The starting design was an 83-residue minibinder whose three helices lay against a largely helical surface of a bacterial ATP-cone domain-containing protein.

Target sequence: MFKKIKKRDGRIVKFNQRKITDAIFKAGQETREFGLDISKKLSNKVLDRAKEIIRDDIPAVEQIQDIVETVLIESRYIKTAKAYIIYRDQHARIRDLKKTISLDLVDEYINNEDWRVNENSNMTYSLQGLNNHISSVISSHYWLYKIRN

Starting design: SMSAAELVRKELKELRKVLSKDEFIELAQIASDSVSEFEEATGPFGIPLSEEEVQGHIDKLNERLSKFKEKVEKARKEKKAQQ

Co-folded model of the target and the binder:
Amino acid sequence: MFKKIKKRDGRIVKFNQRKITDAIFKAGQETREFGLDISKKLSNKVLDRAKEIIRDDIPAVEQIQDIVETVLIESRYIKTAKAYIIYRDQHARIRDLKKTISLDLVDEYINNEDWRVNENSNMTYSLQGLNNHISSVISSHYWLYKIRN
Amino acid sequence: SMSAAELVRKELKELRKVLSKDEFIELAQIASDSVSEFEEATGPFGIPLSEEEVQGHIDKLNERLSKFKEKVEKARKEKKAQQ
Repeated sequence: MFKKIKKRDGRIVKFNQRKITDAIFKAGQETREFGLDISKKLSNKVLDRAKEIIRDDIPAVEQIQDIVETVLIESRYIKTAKAYIIYRDQHARIRDLKKTISLDLVDEYINNEDWRVNENSNMTYSLQGLNNHISSVISSHYWLYKIRN
Repeated sequence: SMSAAELVRKELKELRKVLSKDEFIELAQIASDSVSEFEEATGPFGIPLSEEEVQGHIDKLNERLSKFKEKVEKARKEKKAQQ
């Protein structure tokens, strides 16, 4: 049984199988392919496969995610596998946005450039653009939910 | 075509030109908080959110940006009135 898991940023945290079960369950519920009982069985299959494939005592989150997708496909829950892959991709795009607008990145721009304000420029268009682009990534999760039908 | 991150970076570059340093830092914090709140809600495995939860995050972002715009416009109007 794994005790810890390595996150994408390198942090090592407690391994919590319930998070895997919950992710599988929500994906299976969205696609209407299965409920909690099957989700628990699939989660156990994920752990069994992970113990076979992952040689380290501390798995990486991305390794577990790859195994979830494989188990869903092998178990013939194809709609759920597609939903899971798409949500995983959305989460990666959210991480990219977070990186782009992180205060560390903003501090880099501020520290390396002269700050001049063009008072003739209008901020409305760029604020609308910013809102639209962030909302587009957030709402892609919503659109995938509607498309499944 | 440009990714959403590239499009956001482009808009931040434009906003830098029209906002004071303190205003830009506040804007970046609003955007960062909104994205982080959504990411936390989906968790490390990207757990799907309901339609209502997704719309809630979008509405909150819209409200924060609208209030930010009003705050900046008010401050500029007050600065002109004192000149």

All three binder helices met the target stretch from Met123 to Tyr142, while the loop between the second and third reached toward target Arg8, Lys19 and Gln65. Every structure and outcome described here was computed, and none was measured in an experiment. Each variant carried mutations in the parent sequence, the best binder design at that point.

The first variant changed Leu12 to Val and Leu61 to Lys. Leu12 had rested on target Leu130, and Leu61 on target Asn131 and Ile134. It scored below the parent sequence. Lys61 formed hydrogen bonds to target Asn131 and Ser135, but Val12 hardly reached Leu130, so the new bonds may not have repaid the loss of nonpolar packing.

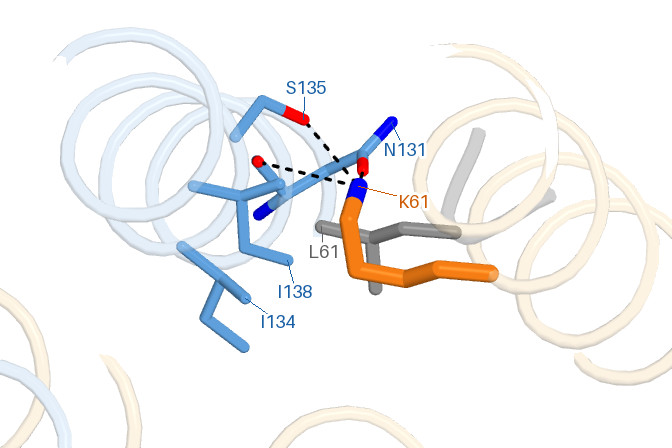
Leu61 to Lys beside target Asn131 and Ser135, with the old side chain gray, the new one orange and target residues blue. These views use one predicted model apiece and draw its polar contacts as dashes; the discussion ignores those that don't recur across predictions.

Next came Glu11 to Arg, Gln29 to Ala and Leu49 to Glu. Only Glu11 had been closely engaged, hydrogen-bonding to target Ser126 and touching Gly129 and Leu130. The calculation showed no preference, and the parent was kept. Arg11 bonded to target His133 instead, perhaps an even exchange.

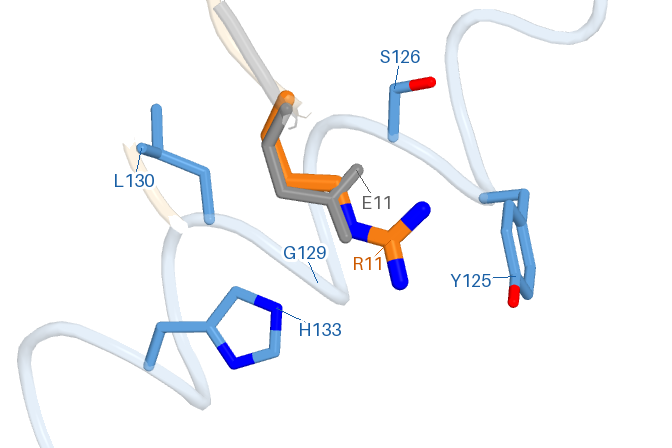
Glu11 to Arg near target Ser126, Leu130 and His133.

Glu39, salt-bridged to target Lys98, was mutated to Asp, and Phe45, nestled among target Lys19, Ile20, Ala23, Ile64 and Gln65, to Leu. This variant scored about level with the parent and was not retained. Asp39 preserved the bridge and Leu45 met target Ala23, Gln65 and Tyr84, suggesting that the site did not require an aromatic ring.

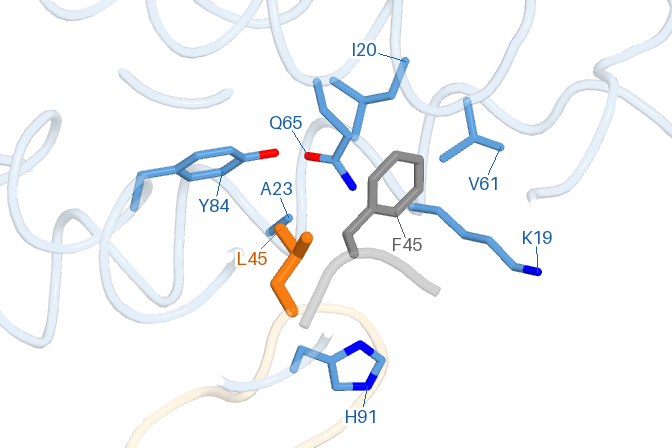
Phe45 to Leu among target Ala23, Gln65 and Tyr84.

Pro44 to Asp was paired with Glu51 to Lys. The proline had made a backbone hydrogen bond to target Arg8, and the glutamate a hydrogen bond to target Tyr142. The calculation favored the pair, which entered the parent sequence. Asp44 kept the backbone bond and added salt bridges to target Lys7 and Lys19, whereas Lys51 merely leaned on Tyr142. Charge pairing in the loop was a plausible cause, although neither mutation was tested alone.

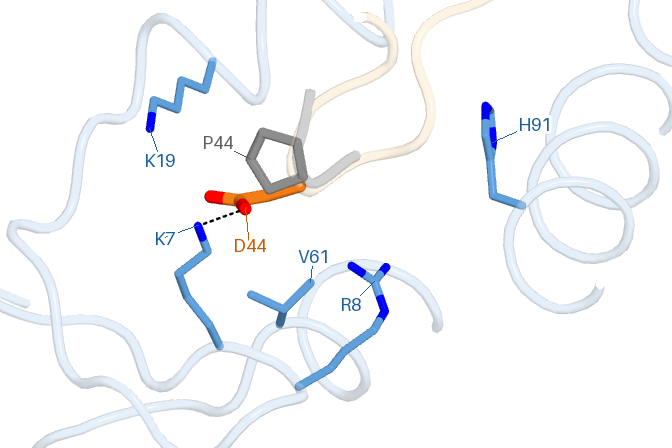
Pro44 to Asp beside target Lys7, Arg8 and Lys19.

The following variant changed Val18, which lay against target Ser121 and Met123, to Ser, and Gly46, whose backbone bonded to target His91, to Asp. By the model it was more likely to bind, and it became the parent. Ser18 stayed on Met123, while Asp46 formed salt bridges with target Arg8 and Arg95 and hydrogen bonds with Gln65 and His91. A carboxylate probably suited these two arginines, though Ser18 may have contributed.

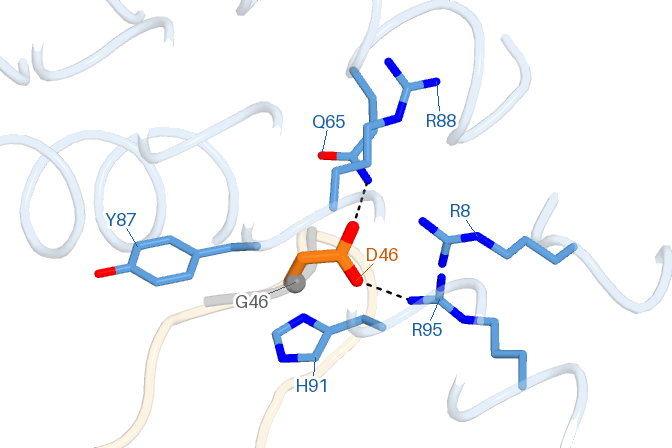
Gly46 to Asp among target Arg8, Gln65, His91 and Arg95.

Ser20 to Thr, Ala28 to Leu and Glu39 to Leu were made together. The first two positions had only grazed the target, while Glu39 lay on target Ile94 and Arg95 and paired with Lys98. The variant scored above the parent and replaced it. Thr20 settled on target Val117, Leu28 remained peripheral, and Leu39 lay along target Ile94, Arg95 and Lys98. The long hydrocarbon stems of arginine and lysine can accept a nonpolar partner, which may have offset the lost salt bridge, but the three effects could not be separated.

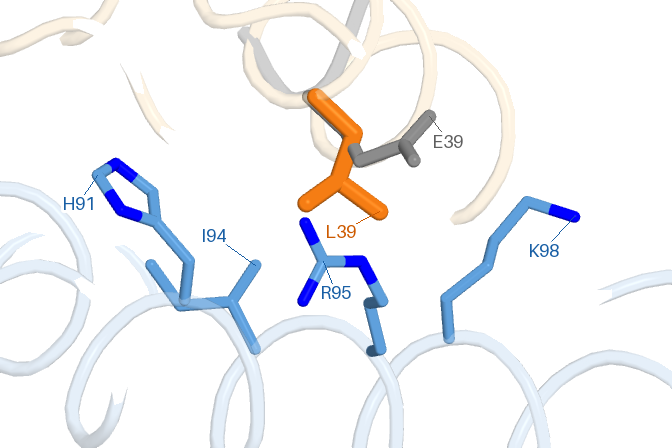
Glu39 to Leu against target Ile94, Arg95 and Lys98.

Ile47, on target Ala23 and Lys26, was then changed to Ser, and Ile58, on target Ser135, to Leu. Predicted binding was essentially unchanged, so the parent stood. Ser47 lost Lys26 and Leu58 gained target Ile138, changes that may have balanced.

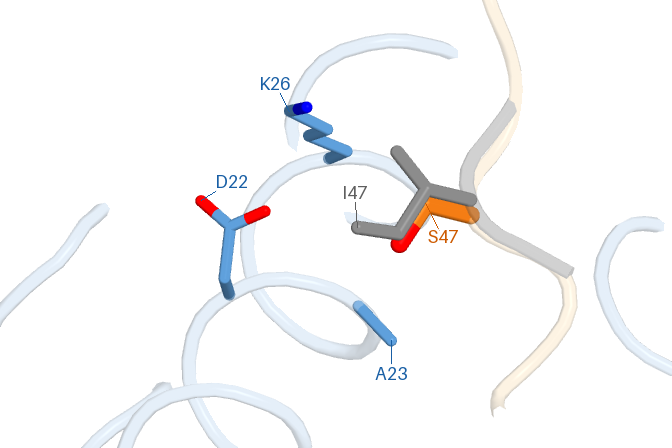
Ile47 to Ser near target Ala23 and Lys26.

Another variant combined Leu39 to Phe, at target Ile94, Arg95 and Lys98, with Ile47 to Leu, at target Ala23 and Lys26. It scored far below the parent. Leu47 kept both partners and added target Asp22, but Phe39 no longer touched Ile94, hinting that the ring fitted poorly.

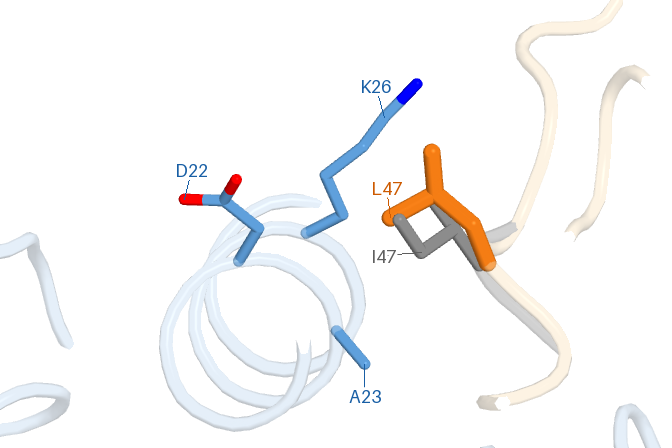
Ile47 to Leu near target Asp22, Ala23 and Lys26.

Arg16 to Gln and Leu19 to Phe altered two neighbors of target Trp115, the first resting against it and the second bonded through the backbone. The calculation strongly disfavored them. Both contacts survived, Gln16 reached target Tyr109, and Phe19 met target Met123 and Leu127. However, binder Val8 and Glu11 lost target Leu130, so the added bulk may have displaced the first helix.

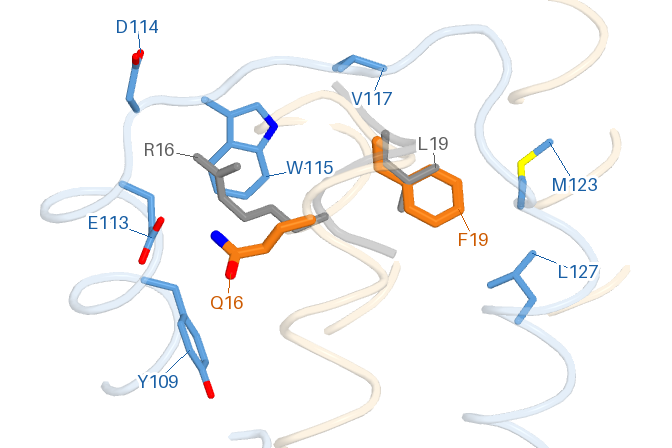
Arg16 to Gln and Leu19 to Phe around target Tyr109, Trp115 and Met123.

Ile25, which had no lasting target contact, was mutated to Tyr, and Thr42, on target His91, to Leu. The model judged this variant less likely to bind. Tyr25 found target Leu105 and Tyr109, and Leu42 stayed on His91, but binder Phe45 lost its backbone bond to target Gln65. Disturbance of the loop possibly outweighed the new packing.

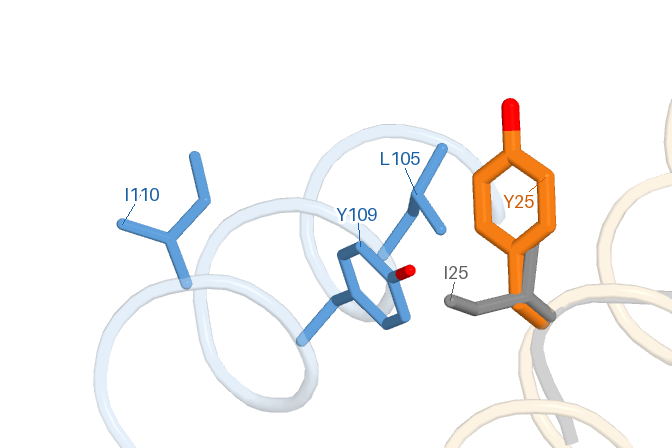
Ile25 to Tyr beside target Leu105 and Tyr109.

Leu39 to Phe was also combined with Leu49 to Tyr. Leu39 lay on target Ile94, Arg95 and Lys98, whereas Leu49 only brushed target Glu30 and His141. The result fell far below the parent. Tyr49 made little contact, and Phe39 again lost Ile94. Two large declines sharing this mutation pointed to the phenylalanine, without isolating it.

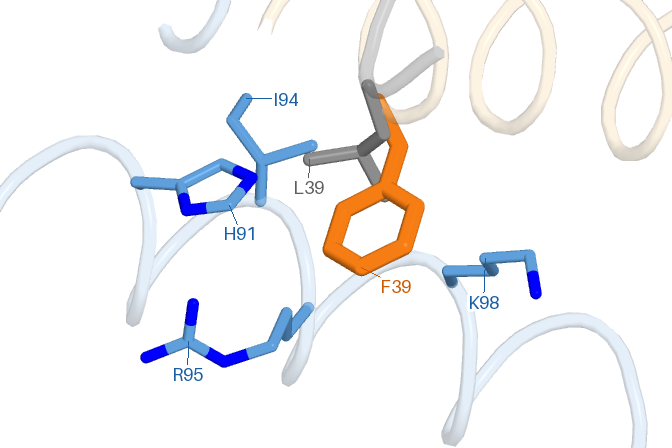
Leu39 to Phe beside target Ile94, Arg95 and Lys98.

Arg16 to Tyr and Leu28 to Tyr replaced a residue resting on target Trp115 and one just reaching target Ile101. By the model, binding became much less likely. Tyr16 kept Trp115 and Tyr28 pressed on target Ile101 and Ser102, yet binder Phe45 lost its backbone bonds to target Gln65 and Tyr84. The local contacts did not explain the decline.

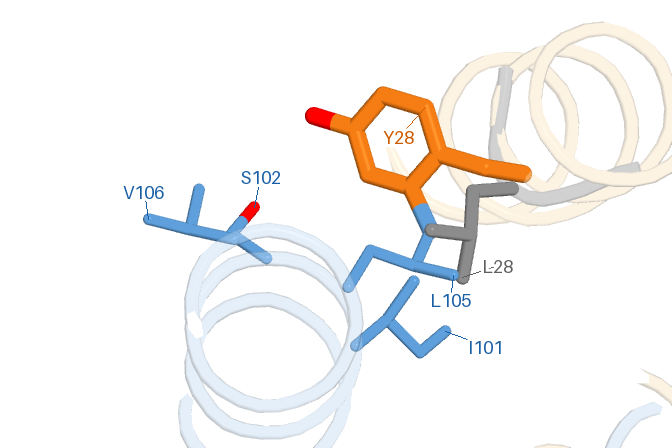
Leu28 to Tyr near target Ile101 and Ser102.

Leu27, on target Leu127 and Leu130, was changed to His, and Leu61, on target Asn131 and Ile134, to Gln. This pair was heavily disfavored by the calculation. Both residues kept their neighbors, and Gln61 added hydrogen bonds to Asn131. As with Lys61, such bonds may not have covered the cost of removing polar groups from water.

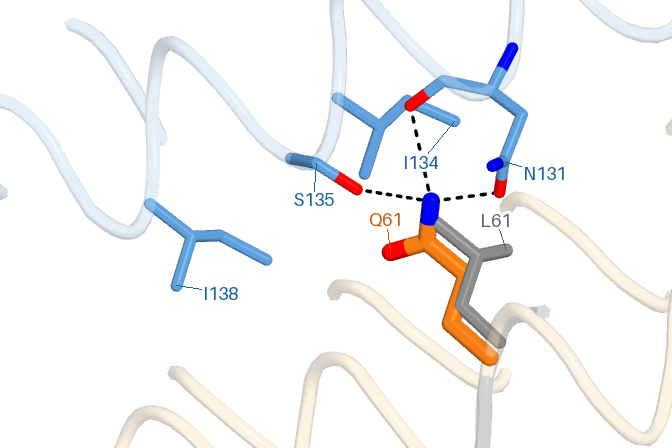
Leu61 to Gln beside target Asn131 and Ile134.

Ala4 to Thr and Ala31 to Asn enlarged side chains that touched target Val137 and Ile101, respectively. The variant scored below the parent. Thr4 added target His133, while Asn31 left Ile101 for target Ile134. An amide was probably ill suited to these nonpolar surroundings.

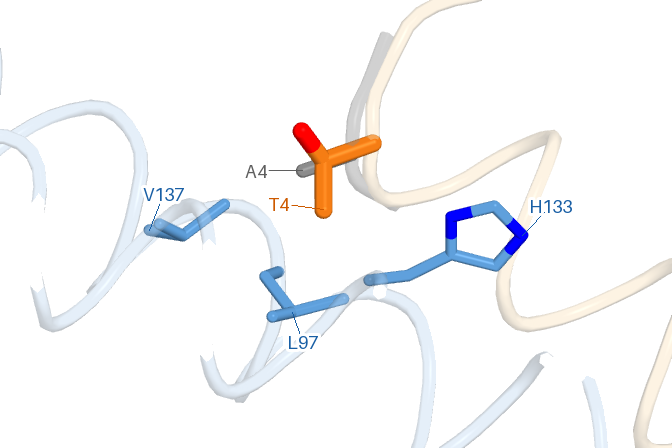
Ala4 to Thr near target His133 and Val137.

Leu15 to Tyr, Ser18 to Asp and Asp46 to Gln were introduced together. Leu15 had touched target Met123, Ser126, Leu127 and Leu130, Ser18 had met target Ser121 and Met123, and Asp46 had bridged target Arg8 and Arg95. The model made this variant far less likely to bind. Tyr15 bonded to the Ser126 backbone, but both it and Asp18 lost Met123. Gln46 hydrogen-bonded to target Gln65 and Tyr84 without either salt bridge. Lost charge pairing and lost packing could both have mattered.

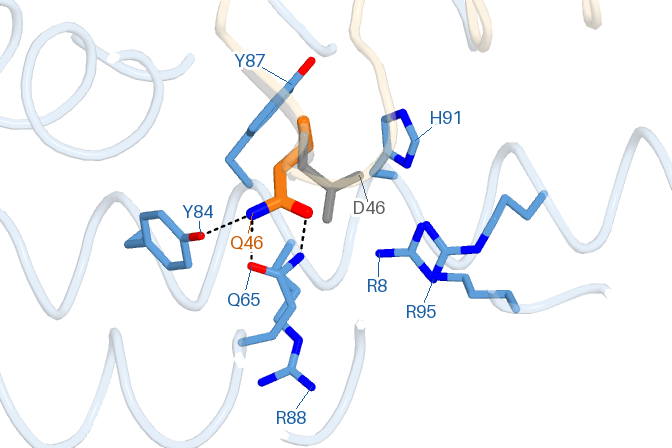
Asp46 to Gln among target Arg8, Gln65, Tyr84 and Arg95.

Lys17, bonded backbone to backbone with target Asn118, was mutated to Phe, and Asp46, the partner of target Arg8, Arg95 and Gln65, to Ser. The calculation disfavored the variant. Phe17 kept its backbone bond, whereas Ser46 only rested on target Tyr87 and His91, making the missing carboxylate the likelier cause.

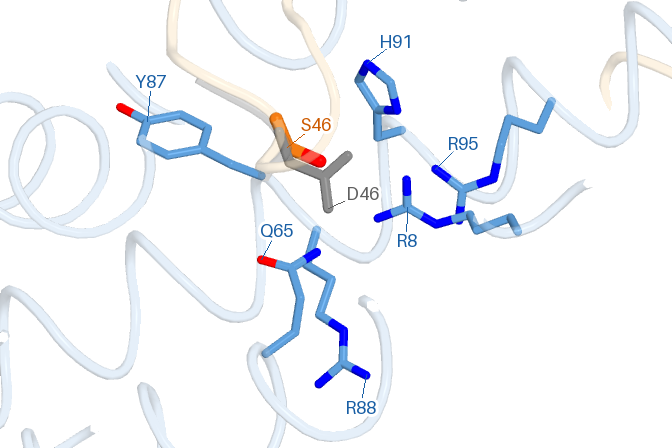
Asp46 to Ser among target Arg8, Tyr87, His91 and Arg95.

The best design overall carried Val18 to Ser, Ser20 to Thr, Ala28 to Leu, Glu39 to Leu, Pro44 to Asp, Gly46 to Asp and Glu51 to Lys. It scored far above the starting design, and its interface was predicted with confidence.

Final design: SMSAAELVRKELKELRKSLTKDEFIELLQIASDSVSEFLEATGDFDIPLSKEEVQGHIDKLNERLSKFKEKVEKARKEKKAQQ

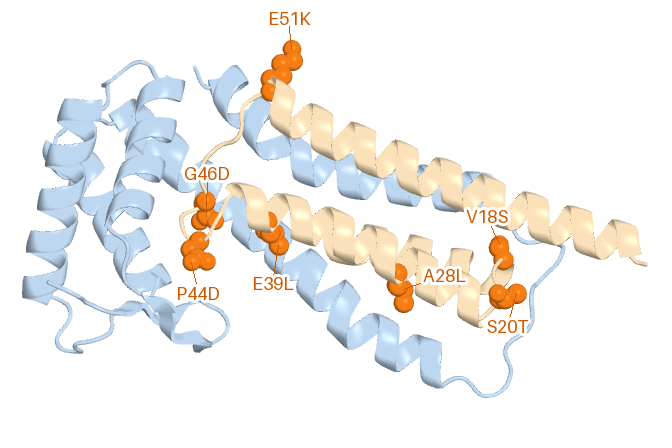
The final complex, with the target pale blue, the binder pale orange and side chains that differ from the start as orange spheres.

Against this target, the predictions favored an acidic binder loop, with Asp44 facing target Lys7 and Asp46 between target Arg8 and Arg95, flanking a nonpolar residue at position 45. Along the binder helices, they favored leucine at position 39 against target Ile94, leucines at 12, 15, 27 and 61 against the target helix bearing Leu127, Leu130 and Ile134, and a small residue at 31. Binder positions 11, 47 and 58 appeared more tolerant. Because mutations were always combined, these assignments remained inferences. The calculations disfavored variants that removed the charge at binder position 46, put polar groups into the nonpolar helix contacts, or placed aromatic rings at 19, 28 or 39, even when new contacts formed.